# Substitutions in a minibinder against an Lrp/AsnC family regulator

The target was an Lrp/AsnC family transcriptional regulator from unclassified Nitrososphaerota.

Target sequence: MPYLLWCRVGVMPTAFVLVKCEQGTEERIIQDLNRSDSIREVQPTIGHYDLIAKITSPSTEHINDIIEEIQRDDKVHLAQVLLRMNQIVEAT

Starting minibinder: QYYGDDGTIEIKGKTYKAYRYEEENNLMLVLQNKKDKKAFLFVDYERLSDSPYDYKVTGVTGARFSSADLMPYNGKTLANVLKEQIKKYL

Structure prediction before any mutation:
């Protein structure tokens, strides 16, 4: 039932995570992230951060679990989270 | 915040749509290239004082990334304030 409401509101909960990690661990971290179906995209970046990940799920709890897993990786030095709030529209 | 303004700014000859993010001490300006919608700049900044617009850019990150709209908040005013500092990273 709740997942049908998310499908009807048009925009699923989404987080963008910018990751600064230990040099040489970028590809492993990308591979770990890509194992989750909720990871829509992971890309290397240039500058202050090393990676960006887009996480999309009807479950905000699941998004938070993924973010916490990223933050628990001992090779991740910094994670900046940009969370897009979802609007719930009345189901018809 | 204002949803009807396109929120664009020109920096070094490129036009960007500017979005601002302000949540829990996470301060970021996001610039999406208007002509290349997968090209982004992520601008970290910090507040130096309680005075309005007293900010320091602390980092810039470039990324190519598939996107939906990232933020509802218009970032044009902030981008204009930070523009000269951002240029130093480009």
């Amino acid at each position: 039932m709740p997942y049908l409401l998310w499908c009807r509101v048009g925009v699923m909960p989404t987080a963008f995570v910018l990751v600064k990690c230990e040099q040489g661990t970028e590809e492993r971290i990308i591979q770990d992230l890509n194992r989750s179906d909720s990871i829509r995209e992971v890309q290397p970046t240039i500058g202050h951060y090393d990676l960006i990940a887009k996480i999309t799920s009807p479950s905000t709890e699941h998004i938070n679990d993924i973010i916490e897993e990223i933050q628990r990786d001992d090779k991740v030095h910094l994670a900046q989270v940009l969370l897009r709030m979802n609007q719930i529209v009345e189901a018809t | 915040q204002y949803y009807g303004d396109d929120g664009t700014i020109e920096i070094k000859g490129k036009t960007y749509k500017a979005y601002r993010y302000e949540e829990e001490n996470n301060l970021m300006l996001v610039l999406q290239n208007k002509k290349d919608k997968k090209a982004f700049l992520f601008v970290d900044y910090e507040r130096l004082s309680d005075s309005p617009y007293d900010y320091k850019v602390t980092g810039v990150t470039g990324a190519r990334f598939s996107s939906a709209d990232l933020m509802p908040y218009n970032g044009k005013t902030l981008a204009n304030v930070l523009k000269e500092q951002i240029k130093k990273y480009l």

Every structure and outcome here was computed rather than measured, so each is at best an informed guess.

1. In the model, Thr61Phe + Phe65Arg appeared to leave the binder far worse at binding. The binder's Thr61 had hydrogen-bonded to the backbone of target His48 and Tyr49, while its Phe65 lay against a patch including target Phe16 and Ile52. The mutant could not be placed reliably, perhaps because it removed a bonding hydroxyl and put a charge on that greasy patch.

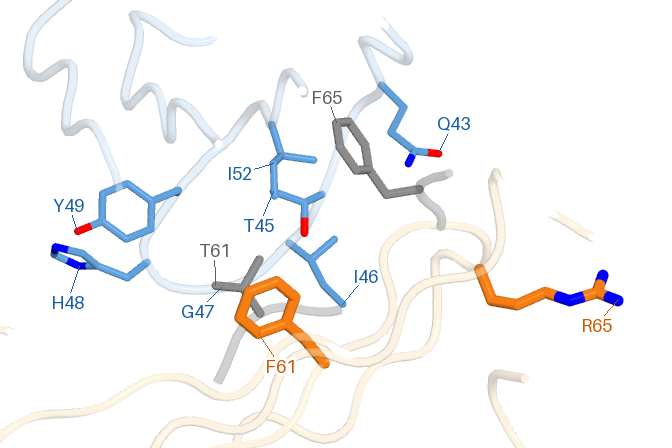
Thr61Phe + Phe65Arg, with old side chains gray, new ones orange, and target residues including Thr45, Tyr49 and Ile52 blue. Dashes in these pictures mark polar contacts in a single prediction; some don't hold up in repeat predictions, and the text doesn't count them.

2. For Tyr21Phe + Phe65Tyr, predicted binding was much weaker than that of the running best, still the starting design. Binder Tyr21 had rested on target Leu82, and binder Phe65 on the patch around target Phe16. One ring lost a hydroxyl and the other gained one, but with no dependable pose, the contacts did not explain the drop.

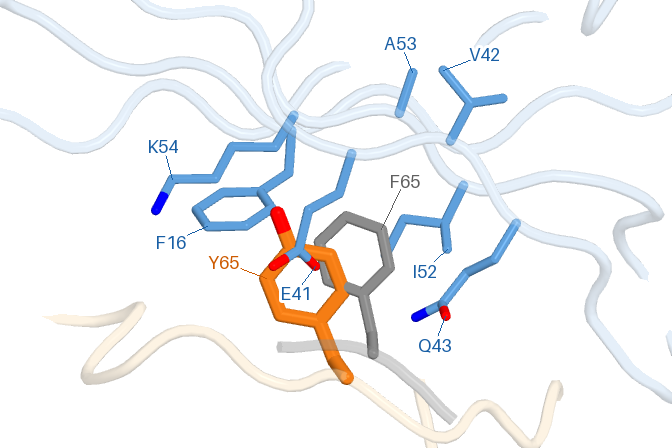
Phe65Tyr beside target Phe16, Glu41, Ile52 and Lys54.

3. Against the running best, Phe42Leu + Leu70Glu lost on predicted affinity. Phe42, on the binder's fourth strand, had spanned target Leu18, Ile52 and Leu82, whereas leucine reached only Leu18. Binder position 70 gave up target Phe16 and merely grazed Arg84. Both substitutions reduced hydrophobic contact, a plausible cause of the loss.

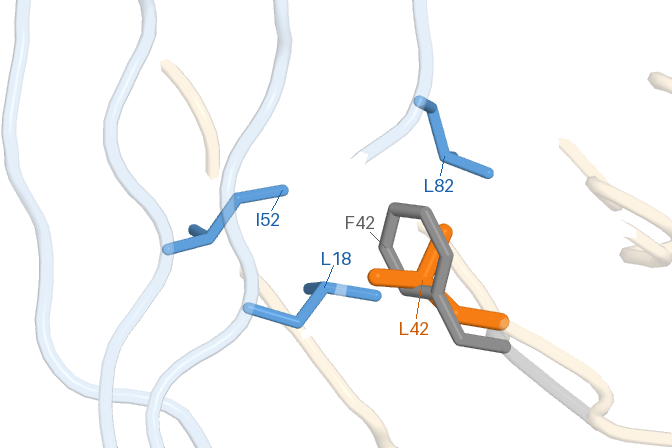
Phe42Leu with target Leu18, Ile52 and Leu82.

4. Asp44Arg + Asp69Asn was likely a large setback. Binder Asp44 had hydrogen-bonded to target Tyr49, and the backbone of binder Asp69 to target Arg84. No trustworthy arrangement emerged for the mutant. A long, positive arginine may have been a poor replacement for a hydrogen-bond acceptor, though its effect was not isolated.

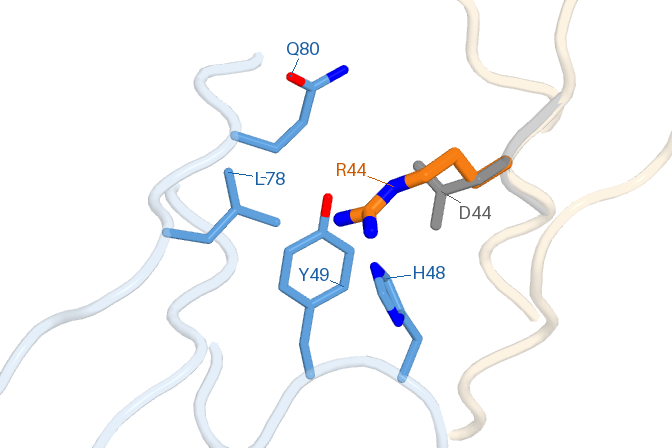
Asp44Arg laid onto the earlier design's pose, near target His48, Tyr49 and Gln80.

5. Per the model, Ser66Gln + Leu70Glu probably lowered affinity sharply. In the binder's loop, Ser66 had bonded to target Glu41 through both backbone and side chain, and Leu70 had touched target Phe16. The mutant's placement was uncertain. As in the third mutant, trading a greasy contact for a charge may have hurt.

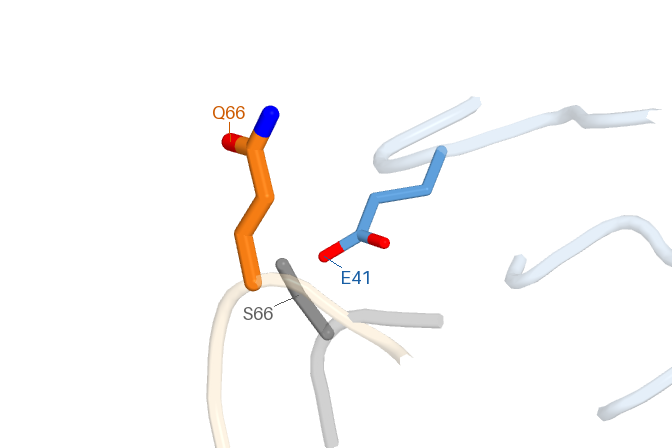
Ser66Gln beside target Glu41.

6. In the model, Tyr21Phe + Ser66Phe appeared to make binding much poorer. The substitutions removed hydroxyls from binder Tyr21, next to target Leu82, and binder Ser66, the partner of target Glu41. A phenyl ring cannot replace serine's hydrogen bond, but without a reliable complex that explanation remained tentative.

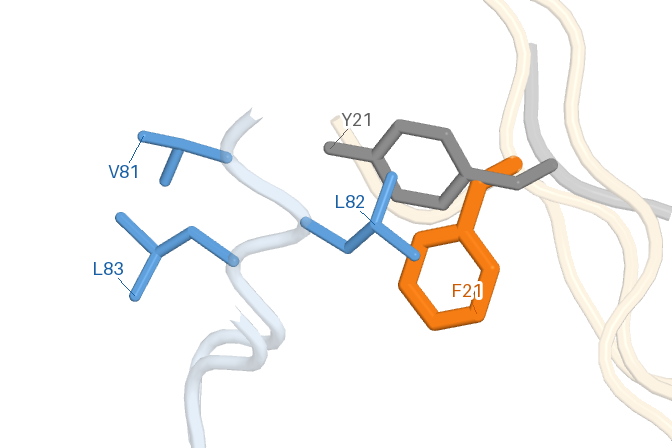
Tyr21Phe with target Val81, Leu82 and Leu83.

7. For Asn26Val + Gly62His, computed binding was far stronger, and this mutant became the running best. Binder position 26 still lay against target Gln80, and binder position 62 kept its backbone bond to target Ile46, so the contacts did not explain the gain. Both positions sat in strands, which valine and histidine generally suit better than asparagine and glycine. Either substitution might have steadied the binder's sheet.

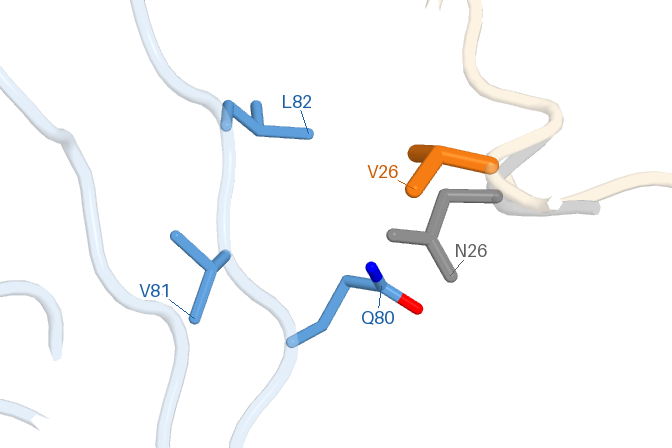
Asn26Val with target Gln80, Val81 and Leu82.

8. Against the new running best, Val60Thr + Ser67Pro lost heavily on predicted affinity. Binder position 60 lost its backbone bond to target His48, and binder position 67 no longer rested on target Phe16. The binder shifted, also breaking a bond from its Tyr21 to the backbone of target Leu83. Proline's rigidity may have distorted the loop.

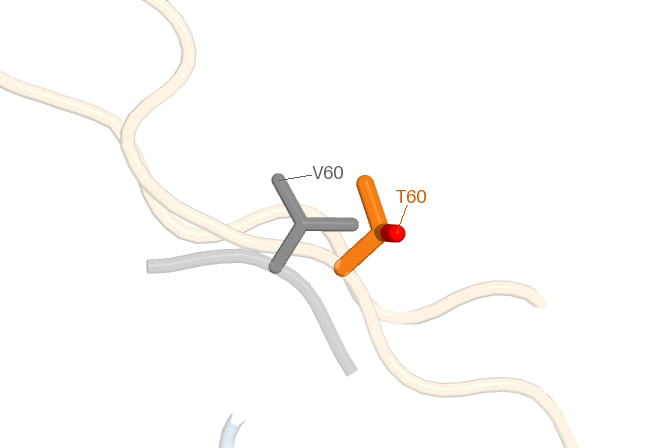
Val60Thr, with no target residue near enough to be drawn.

9. Val60Arg + Phe65Leu was likely a major setback. Binder Val60 had paired backbones with target His48, while binder Phe65 had met target Phe16, Glu41 and Ile52. The model found no convincing way to seat the mutant. Arginine might have disturbed the backbone pairing, but the two effects could not be separated here.

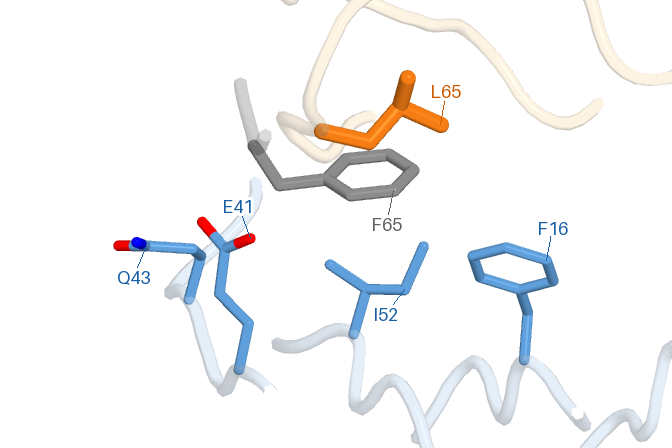
Phe65Leu laid onto the earlier design's pose, with target Phe16, Glu41, Gln43 and Ile52.

10. Per the model, Ala63Gly + Arg64Tyr probably reduced affinity greatly. Both before and after, these binder positions only brushed the target, around Thr45 and Gln43, so the contacts offered little explanation. Glycine may have loosened the binder's fifth strand, which carried the backbone pairing with the target.

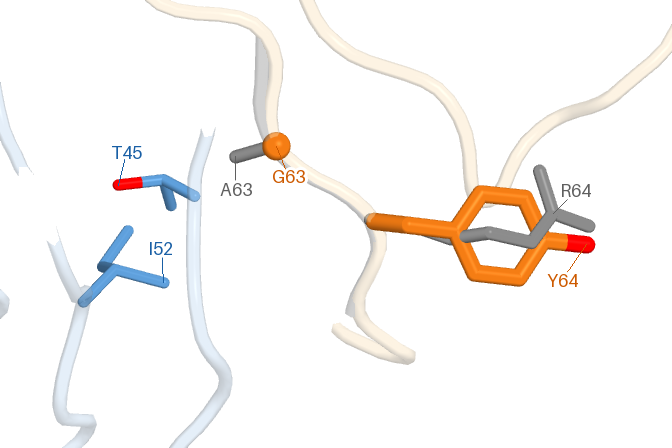
Ala63Gly + Arg64Tyr near target Thr45 and Ile52.

11. In the model, Val26Ile + Asp69Gly appeared to leave the binder worse at binding. The larger isoleucine kept the contact with target Gln80 and found no new partner. Binder Asp69 had lightly touched target Phe16 and Arg84, whereas glycine just skimmed Asn86. A floppier loop, or the loss of a negative charge near that arginine, could have contributed.

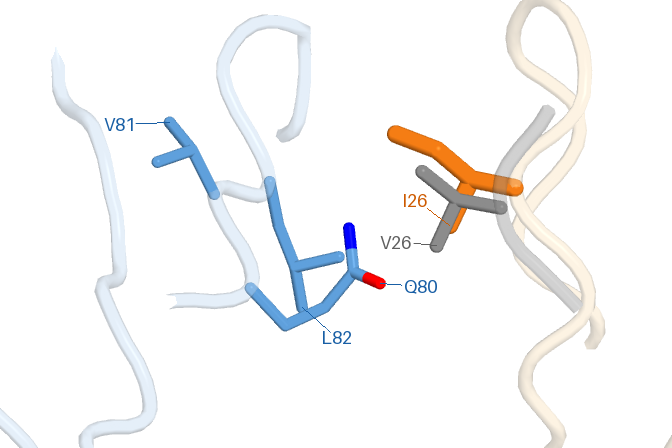
Val26Ile with target Gln80, Val81 and Leu82.

12. For Ser66Thr + Leu70Thr, predicted binding was weaker than that of the running best. Binder Thr66 kept the backbone bond to target Glu41 and added side-chain contact. Binder position 70, however, lost both its contact with target Phe16 and its backbone bond to Arg84. That looked the likelier cost, although neither substitution was tested alone.

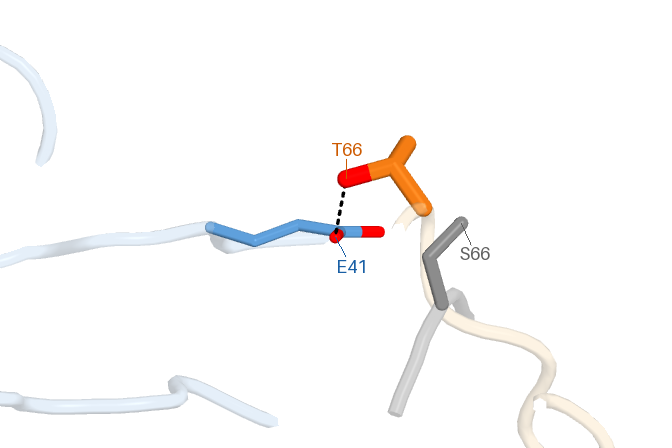
Ser66Thr beside target Glu41.

13. Against the running best, Tyr21Lys + Met28Gly lost badly on modelled affinity. Binder Met28 had covered target Leu18 and Leu82, while glycine hardly reached Leu82. Binder Lys21 still touched target Leu82 but bonded to the backbone of Val81 instead of Leu83. The binder's Tyr19 and Val30 picked up contacts nearby, apparently too little to replace the lost hydrophobic bulk.

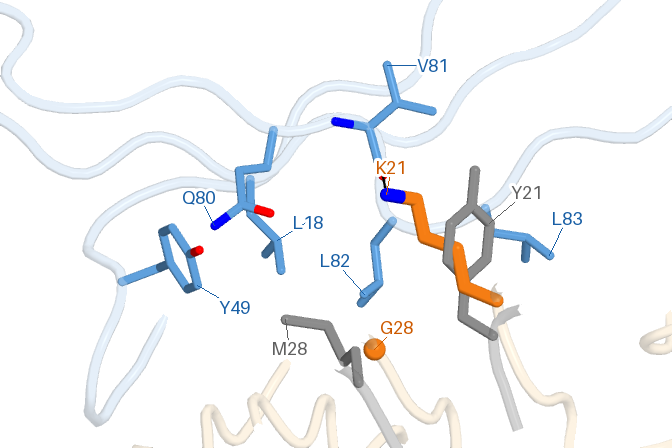
Tyr21Lys + Met28Gly with target Leu18, Val81, Leu82 and Leu83.

14. Thr61Tyr + Asp69Trp was likely a severe setback. Binder Trp69 reached target Phe16, Lys54, Met85 and Gln87, but binder Tyr61 lacked threonine's bonds to the backbone of target His48 and Tyr49. The binder moved, pulling its Tyr21 off target Leu82 and its Phe42 off target Leu18. The large rings seemed to gain contacts at the expense of the existing fit.

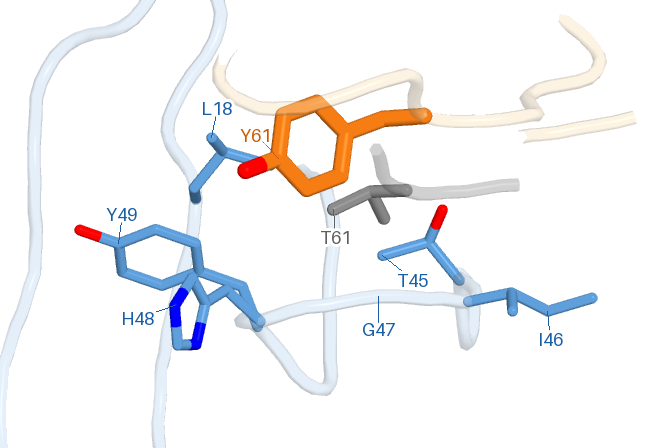
Thr61Tyr with target Leu18, Thr45, His48 and Tyr49.

15. Per the model, Phe65Ile + Ser67Thr probably left affinity about the same, and the pair was not kept. Binder Ile65 preserved the contacts with target Phe16, Glu41 and Ile52 and added Lys54. Binder position 67 exchanged target Phe16 for a backbone bond to Lys54. This suggested that position 65 did not need an aromatic ring.

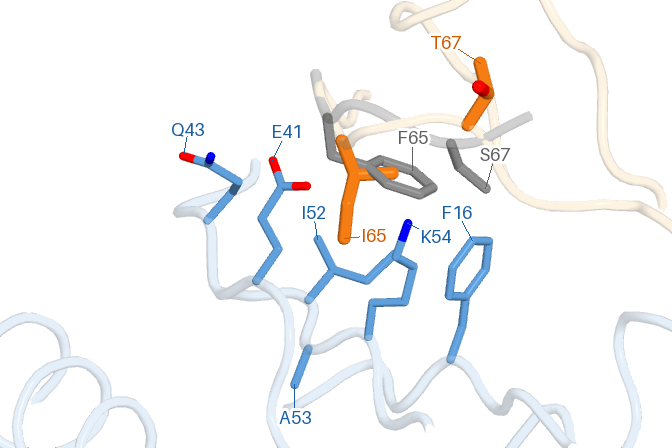
Phe65Ile + Ser67Thr with target Phe16, Glu41, Ile52 and Lys54.

16. In the model, His62Gln + Phe65Leu appeared to make binding no better or worse, so the running best stood. Binder Gln62 retained the bond to target Ile46, which used only backbone atoms. Binder Leu65 lost target Glu41 but held Phe16 and Ile52. That tolerance for leucine cast more suspicion on Val60Arg in the ninth mutant.

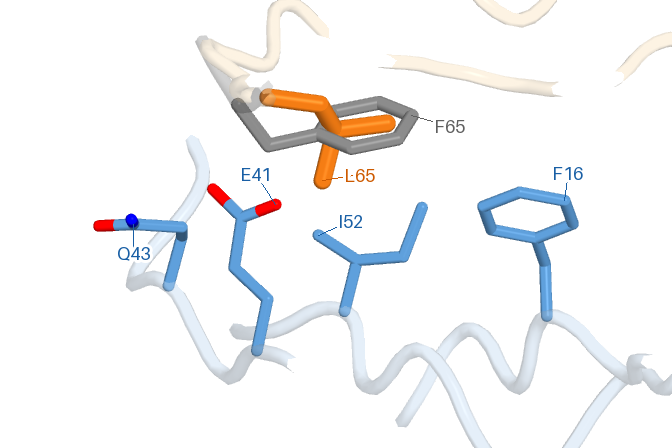
Phe65Leu with target Phe16, Glu41, Gln43 and Ile52.

17. For Thr61Tyr + Asp69Gln, computed binding was far weaker than that of the running best. Binder Thr61 had fitted against target Thr45 and Tyr49, while binder Asp69 made only glancing contact. The mutant had no dependable pose. With Tyr61 faring poorly in a second pairing, as Phe61 had earlier, the site seemed unsuited to a ring.

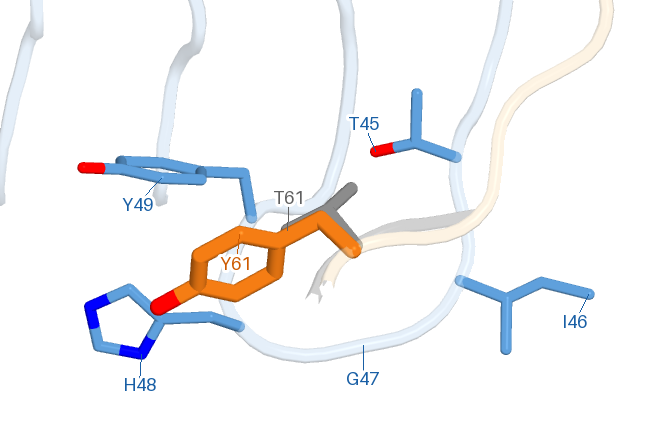
Thr61Tyr laid onto the earlier design's pose, beside target Thr45 through Tyr49.

18. Against the running best, Asp44Glu + Phe65Leu won on predicted affinity and took its place. Binder Glu44, one carbon longer than aspartate, kept the hydrogen bond to target Tyr49 and added one to Gln80. Binder Leu65 again touched target Phe16 and Ile52. Since Phe65Leu had earlier been part of a tie, glutamate's reach was a plausible explanation, though it was never tested alone.

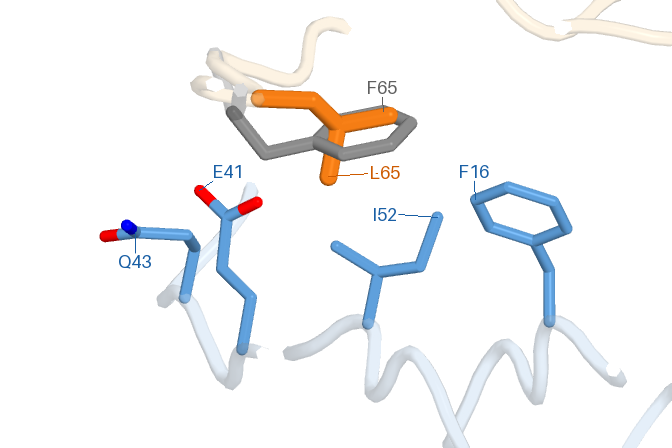
Phe65Leu near target Phe16, Glu41, Gln43 and Ile52.

The best design overall carried Asn26Val + Asp44Glu + Gly62His + Phe65Leu and was predicted to bind far better than the start, with a confidently modelled interface.

Final sequence: QYYGDDGTIEIKGKTYKAYRYEEENVLMLVLQNKKDKKAFLFVEYERLSDSPYDYKVTGVTHARLSSADLMPYNGKTLANVLKEQIKKYL

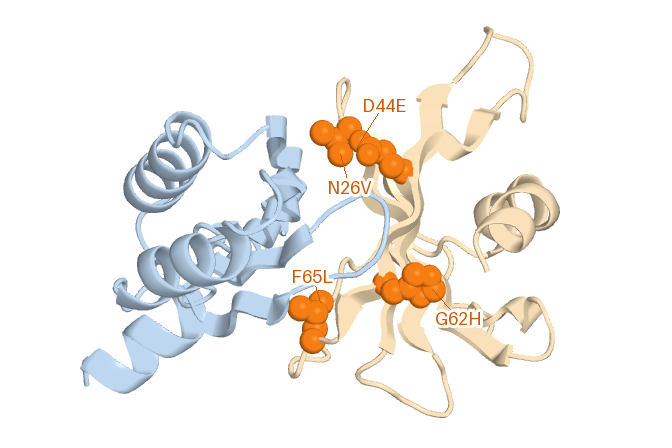
The whole final complex, with the target pale blue, the binder pale orange, and side chains that differ from the start as orange spheres.

The predictions favored a binder that covered the hydrophobic face of the target's strands. In the final design, binder Tyr21, Met28 and Phe42 gathered around target Leu82, with Phe42 also reaching target Leu18 and Ile52. Binder Leu65 and Leu70 covered target Phe16. Phenylalanine, isoleucine and leucine all appeared acceptable at position 65.

Around that core, the predictions favored backbone pairing from binder positions 60 and 62 to target His48 and Ile46, with a small, hydrogen-bonding threonine at 61. Binder Val26 and His62 were favored as a pair, and glutamine also seemed to serve at 62. The final polar contacts included binder Glu44 with target Tyr49 and Gln80, binder Ser66 with target Glu41, and salt bridges from binder Asp69 to target Lys54 and Arg84.

The predictions disfavored binders with rings at 61, arginine at 44, 60 or 65, smaller side chains at 28 or 42, polar ones at 70, glycine at 63 or proline at 67. Because every mutant carried two substitutions, each of these cautions is an inference from pairs.